Side-chain swaps in a minibinder against a spore cortex-lytic enzyme

The target is a spore cortex-lytic enzyme from Bacillota, a type of protein that degrades the spore's peptidoglycan during germination.

Target sequence: MPKRIKPWLSVFLCIGCFGLLGGEYVSHAANAGKSSHGFTANDIRMMAQAVYGEARGEPYVGQVAIAAVILNRLESEQFPNTVSGVIFQPGAFTAVADGQIWLKPNETAKKAVMDAINGWDPTGNCLYYFNPATATSKWIWSRPQVKRIGKHIFCK

The starting binder is a helical protein of 63 residues: QEEEDLDYALFLMWLAKRAKIDPDVKKFLDDFLKNNGFKDIKDLDKKKKKEIFDEYQKKFLKQ

Backbone model:
Amino acid sequence: MPKRIKPWLSVFLCIGCFGLLGGEYVSHAANAGKSSHGFTANDIRMMAQAVYGEARGEPYVGQVAIAAVILNRLESEQFPNTVSGVIFQPGAFTAVADGQIWLKPNETAKKAVMDAINGWDPTGNCLYYFNPATATSKWIWSRPQVKRIGKHIFCK
Amino acid sequence: QEEEDLDYALFLMWLAKRAKIDPDVKKFLDDFLKNNGFKDIKDLDKKKKKEIFDEYQKKFLKQ
Repeated sequence: MPKRIKPWLSVFLCIGCFGLLGGEYVSHAANAGKSSHGFTANDIRMMAQAVYGEARGEPYVGQVAIAAVILNRLESEQFPNTVSGVIFQPGAFTAVADGQIWLKPNETAKKAVMDAINGWDPTGNCLYYFNPATATSKWIWSRPQVKRIGKHIFCK
Repeated sequence: QEEEDLDYALFLMWLAKRAKIDPDVKKFLDDFLKNNGFKDIKDLDKKKKKEIFDEYQKKFLKQ
């Protein structure tokens, strides 16, 4: 059961990494790997911080969706291959730009990260998401839209 | 311990960049360094890295 893929938002444009859709999704829900699928405690904490800073006001499924987007990017050759690399990629997350990522994440955000690590991807392998109320990039609007969860449209 | 050090390294890099564009953050960073006898954010030891992170959260972030 493979999966993968992403960034973001109104400042999105600075990234310039679209157009190379490289990665294939990778099936990975096997119980034989590691308890956290090879993620360190620091990786999980950093993902939870990103989810909390980006999505703490979103429905729970939207928080899992943001975590899944981080994981999908990690598996894509278009993106950095470390958790911190994906999260701190310039323009990727508003919560990095405004410092909300440094808030202590709650248990809900941590649980959402673990649900995504365990294979729940509400986005269907999306690499990107945006808030249609604020996004102005023609590029992000042109991406194949998959679904809306909370305030965000998830796209490929 | 290694995980804690990684957390603070990313925070400190972020803080240094933020201080270049936010006068309140610049003052916070400058005051912290001065009050603790450091000239540069890179000189902070592990204990002081945790302190500046905790103080930043209290001053600038609400949960």

The site spans a helical stretch of the target from N42 to Q49, together with S84, F88 and the segment from V96 to L103. The binder faces it with its first and third helices. All structures here are computer models, and every binding outcome is a prediction drawn from them rather than a measurement. Each design is compared with the working design, the best one so far.

The first design is F11L+L61T+K62L. Binder F11 rests on target W102, binder L61 on target W102 and L103, and binder K62 only grazes L103. The combination is predicted to weaken binding sharply, and the model cannot place the binder reliably. Shrinking two hydrophobic side chains around the target tryptophan is a plausible cause.

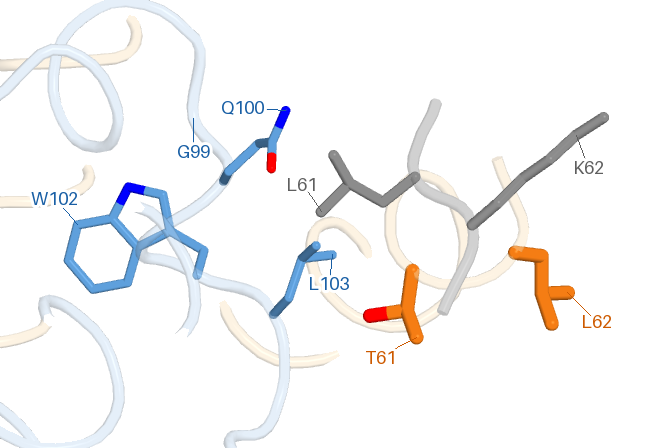
L61T and K62L near target G99, Q100, W102 and L103, with old side chains gray, new ones orange and target residues blue. The close-ups each come from a single predicted structure, whose polar contacts are dashed; some don't hold up in repeat predictions, and the text doesn't count them.

R18K changes a first-helix arginine that brushes target A97. This swap is computed to be favorable and enters the working design. The lysine hydrogen-bonds to the A97 backbone, so its compact amine probably fits there better than arginine's broad guanidinium group.

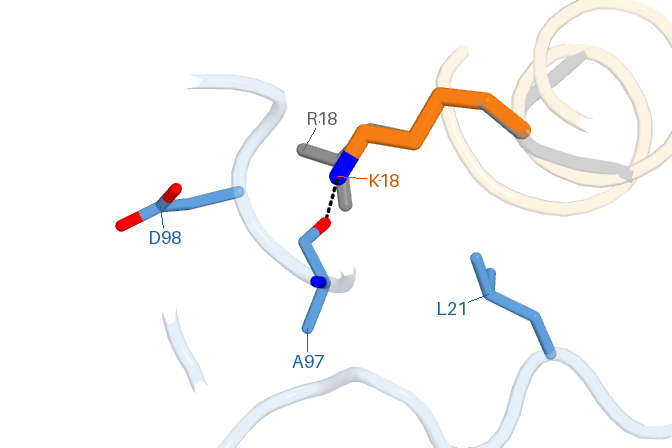
R18K beside target A97 and D98, with the old binder laid onto the new pose.

D7W+F53G replaces an aspartate salt-bridged to target R45 and a phenylalanine lying against target W102. Binding is predicted to weaken. The binder shifts, and its W7 contacts target R45 and W102 and hydrogen-bonds to Q49, while glycine makes no lasting contact. The gains apparently fail to offset the lost salt bridge and ring.

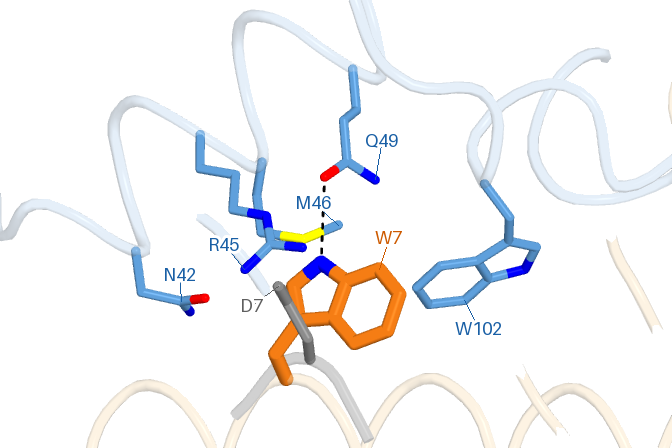
D7W among target N42, R45, M46, Q49 and W102.

In D7E+L10Y+W14Y, binder D7 pairs with target R45 and binder L10 touches target S84. Binder W14 covers target G99 and W102 and hydrogen-bonds to the V96 backbone. The result is computed to be strongly unfavorable, with no dependable pose. Tyrosine may be unable to reproduce the indole's packing and hydrogen bond, though the other swaps could contribute.

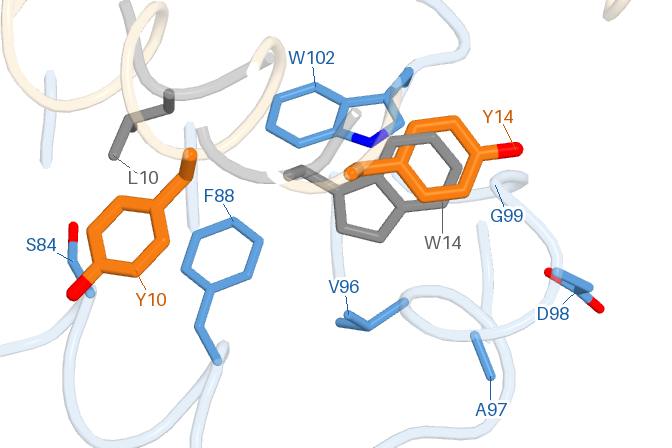
W14Y and L10Y near target S84, F88, V96, G99 and W102.

Next comes E2D+L6Y+K50E. Of the original residues, only L6 holds a steady contact, with target N42. The set is predicted to strengthen binding and is carried forward. Binder Y6 now lies against target R45, a pairing that suits an aromatic ring, while D2 and E50 form no stable contacts. Tyrosine is the likeliest contributor, but its effect is not isolated.

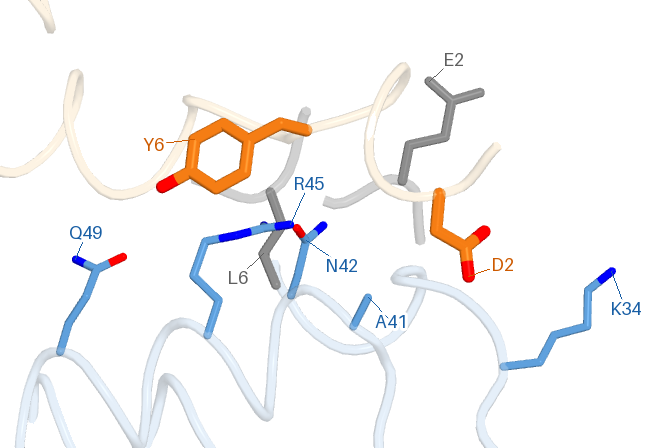
L6Y and E2D near target N42 and R45, with the old binder laid onto the new pose.

L10F+F11L exchanges neighbors: the leucine sits on target S84 and F88, and the phenylalanine on target W102. A large loss of binding is predicted, and no reliable complex emerges. Composition is unchanged, which suggests that the placement of the ring matters more than overall hydrophobicity.

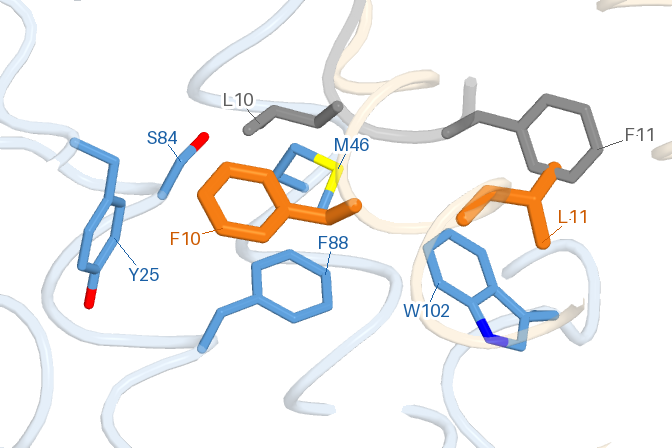
L10F and F11L near target M46, S84, F88 and W102.

L10S+K17Q+F53L alters the same leucine, a lysine without steady target contact, and the third-helix ring on target W102. It is computed to be unfavorable. Serine keeps target F88 but loses S84, and L53 scarcely reaches W102. The smaller side chains probably leave the interface less well filled.

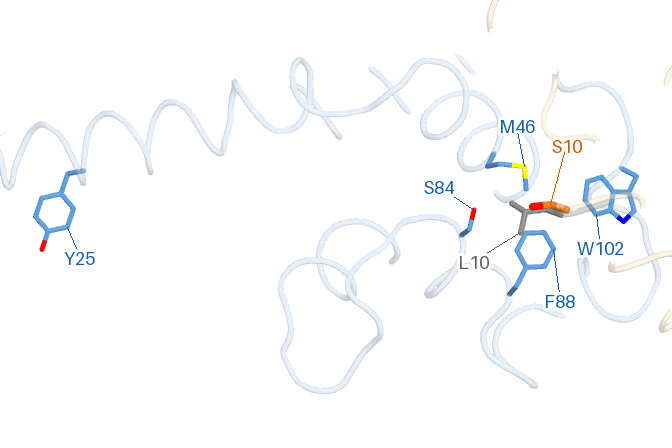
L10S near target M46, S84, F88 and W102.

K62W acts alone on a lysine at the binder's tail that skims target L103. It is predicted to weaken binding greatly. Tryptophan touches L103 just as lightly, so the contacts do not explain the loss.

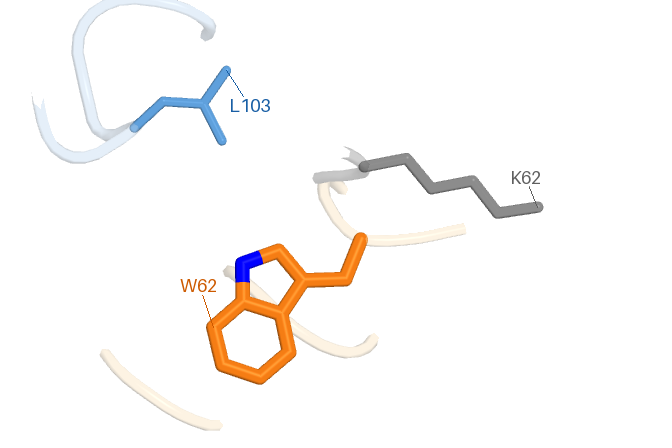
K62W beside target L103.

F11L+W14K+Q57K changes both first-helix aromatics on target W102, along with a glutamine hydrogen-bonded to that residue's backbone. This design is computed to be highly unfavorable and has no credible pose. Losing both rings, and placing a charge where the binder's tryptophan packed, likely disrupts the center of the interface.

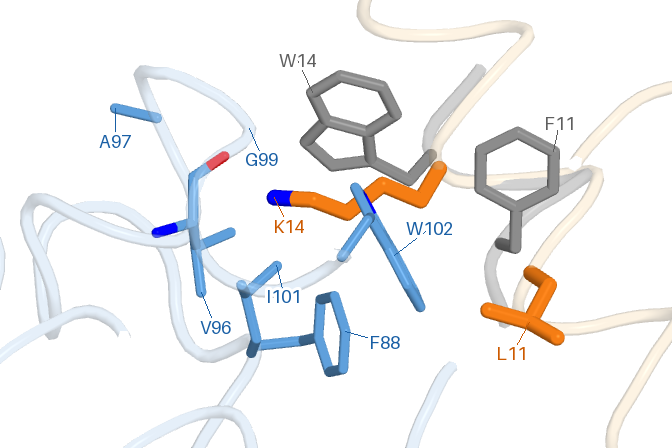
W14K and F11L near target V96, G99 and W102, with the variant laid onto the earlier design's pose.

In F11W+Y56D+Q63Y, binder F11 packs against target W102 and binder Y56 grazes it. The terminal Q63 touches target L103 and hydrogen-bonds to the K104 backbone. Predicted binding weakens steeply, and the binder's placement becomes uncertain. A larger ring may not fit at position 11, but the three swaps cannot be separated.

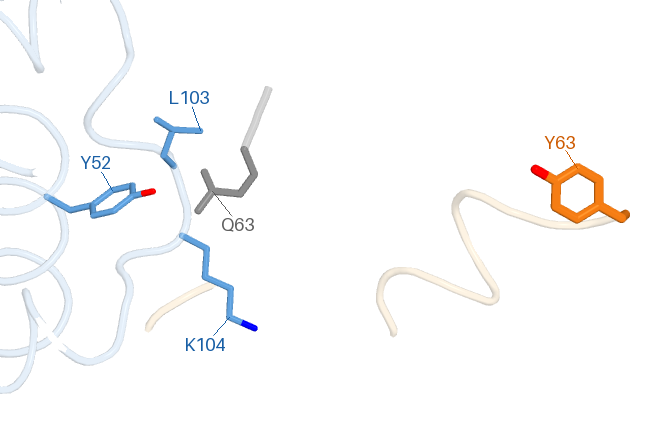
Q63Y near target Y52, L103 and K104, with the variant laid onto the earlier design's pose.

E3S+K62L replaces a glutamate with no persistent contact and the lysine skimming target L103. The pair is computed to be unfavorable. Serine and leucine leave those contacts essentially unchanged, offering no clear explanation.

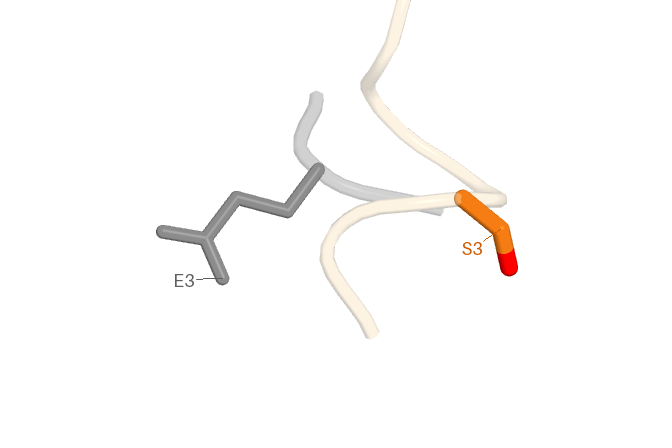
E3S, with the old binder laid onto the new pose and no target residue close enough to draw.

K17Y+Q63M changes a lysine that does not engage the target and the glutamine on target L103 and K104. It is predicted to weaken binding substantially. The pose moves, Y17 finds no steady partner, and M63 keeps L103 but loses the K104 hydrogen bond. The end of the chain may benefit from a polar side chain.

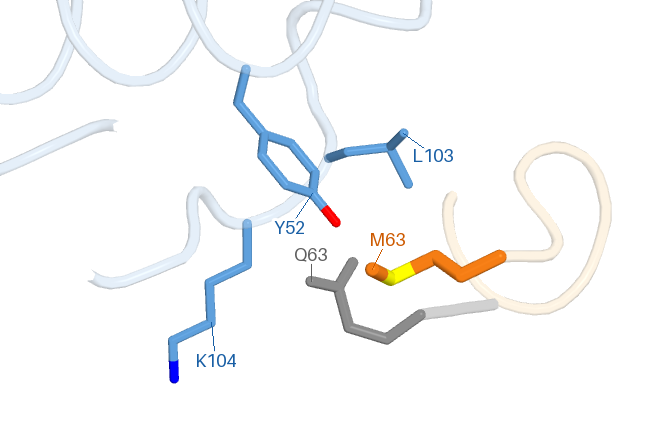
Q63M near target Y52, L103 and K104.

F53L+L61M alters two third-helix residues on target W102, the second of which also touches target L103. Although both swaps are hydrophobic, the outcome is computed to be very unfavorable, with no trustworthy pose. This patch seems to depend on side-chain shape.

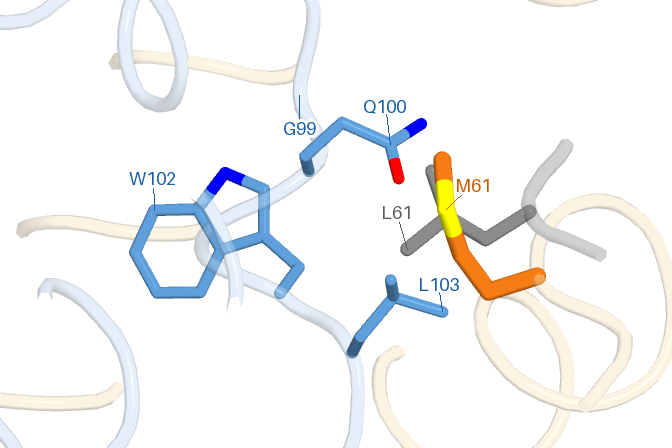
L61M near target G99, Q100, W102 and L103.

F11Q+Q63F exchanges the ring on target W102 with the glutamine at target L103 and K104. Much weaker binding is predicted, and the model settles on no clear arrangement. Glutamine is probably a poor cover for the target's indole, and phenylalanine has no side-chain group for hydrogen bonding.

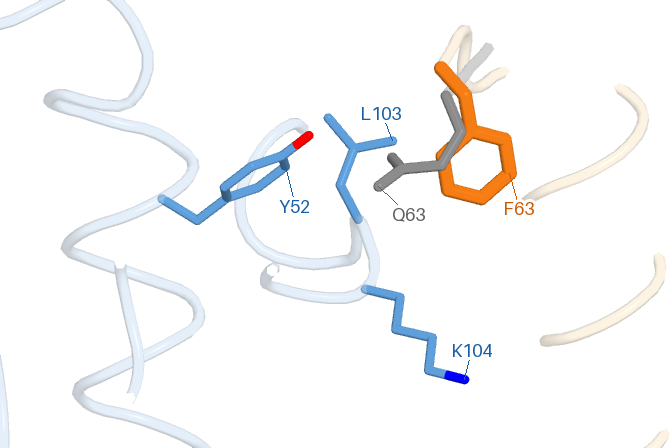
Q63F near target Y52, L103 and K104, with the variant laid onto the earlier design's pose.

M13F+Q63M pairs a swap at a methionine lacking steady contact with another at the glutamine on target L103 and K104. This is computed to be unfavorable. Neither new residue holds onto the target, again consistent with a useful role for the glutamine.

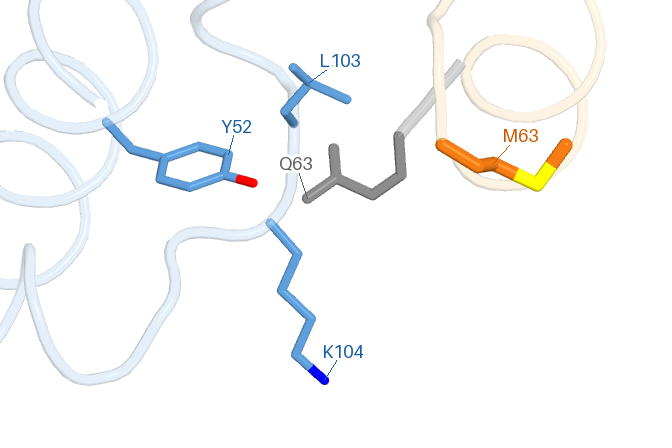
Q63M beside target Y52, L103 and K104.

In D7N+Q57K, the aspartate by now only brushes target N42, while the glutamine hydrogen-bonds to the backbone of target W102. The swaps are predicted to strengthen binding and join the working design. Binder N7 hydrogen-bonds to target Q49 and touches W102, which binder K57 only grazes. As the pose shifts, binder Y6 moves from target R45 to N42, binder L10 moves from F88 to W102, and binder W14 gains F88. The neutral amide may suit Q49, but the repacking could matter as much.

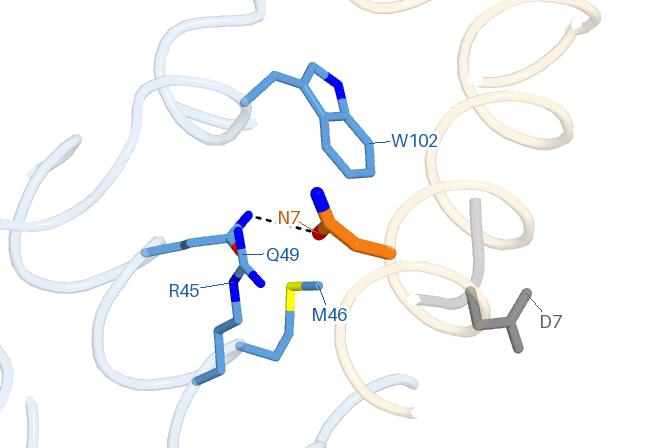
D7N near target R45, M46, Q49 and W102, with the old binder laid onto the new pose.

D2S+M13P replaces an aspartate lightly touching target N42 and the methionine that has no stable partner. The pair is computed to be favorable and is kept. Contacts at these positions are unchanged. Elsewhere, binder Y6 gains target M46, L10 regains target F88 and K57 settles onto target W102, while N7 leaves it. Proline usually disturbs a helix, and here it may adjust how the first helix sits.

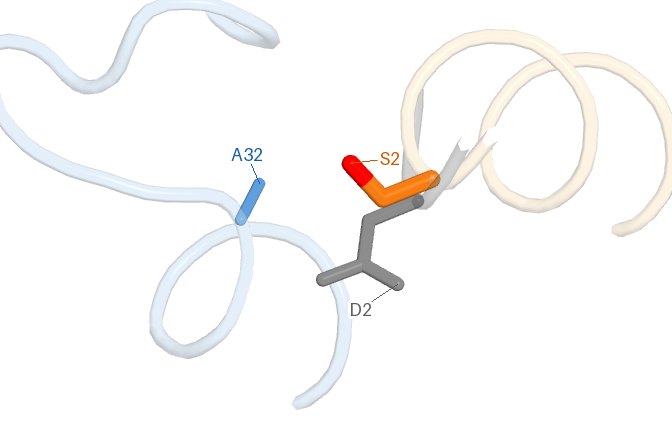
D2S near target A32, with the old binder laid onto the new pose.

This last design is the best overall, with a confidently modeled interface and predicted binding far stronger than at the start. Its net changes are E2S+L6Y+D7N+M13P+R18K+K50E+Q57K.

Final sequence: QSEEDYNYALFLPWLAKKAKIDPDVKKFLDDFLKNNGFKDIKDLDKKKKEEIFDEYKKKFLKQ

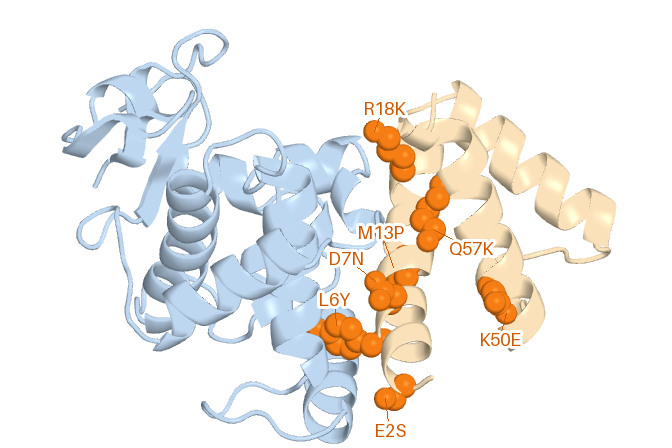
The final complex, with the target pale blue, the binder pale orange and side chains that differ from the start as orange spheres.

The predictions favor a binder that surrounds target W102 with closely fitted side chains: aromatic F11, W14 and F53, aliphatic L10, and the long chain of K57. Binder L10 also reaches target M46, S84 and F88, while binder L61 covers target G99 and L103. Around this core, the favored hydrogen bonds run from binder W14 to the target V96 backbone, from K18 to the A97 backbone, and from N7 to Q49. Binder Y6 rests on target N42 and M46, and binder E3 forms a salt bridge with target R45.

The models argue against replacing binder L10, F11, W14, F53 or L61, even with similar residues, although these were only changed in combinations. They also disfavor hydrophobic replacements for binder K62 and Q63, and support leaving the tail polar.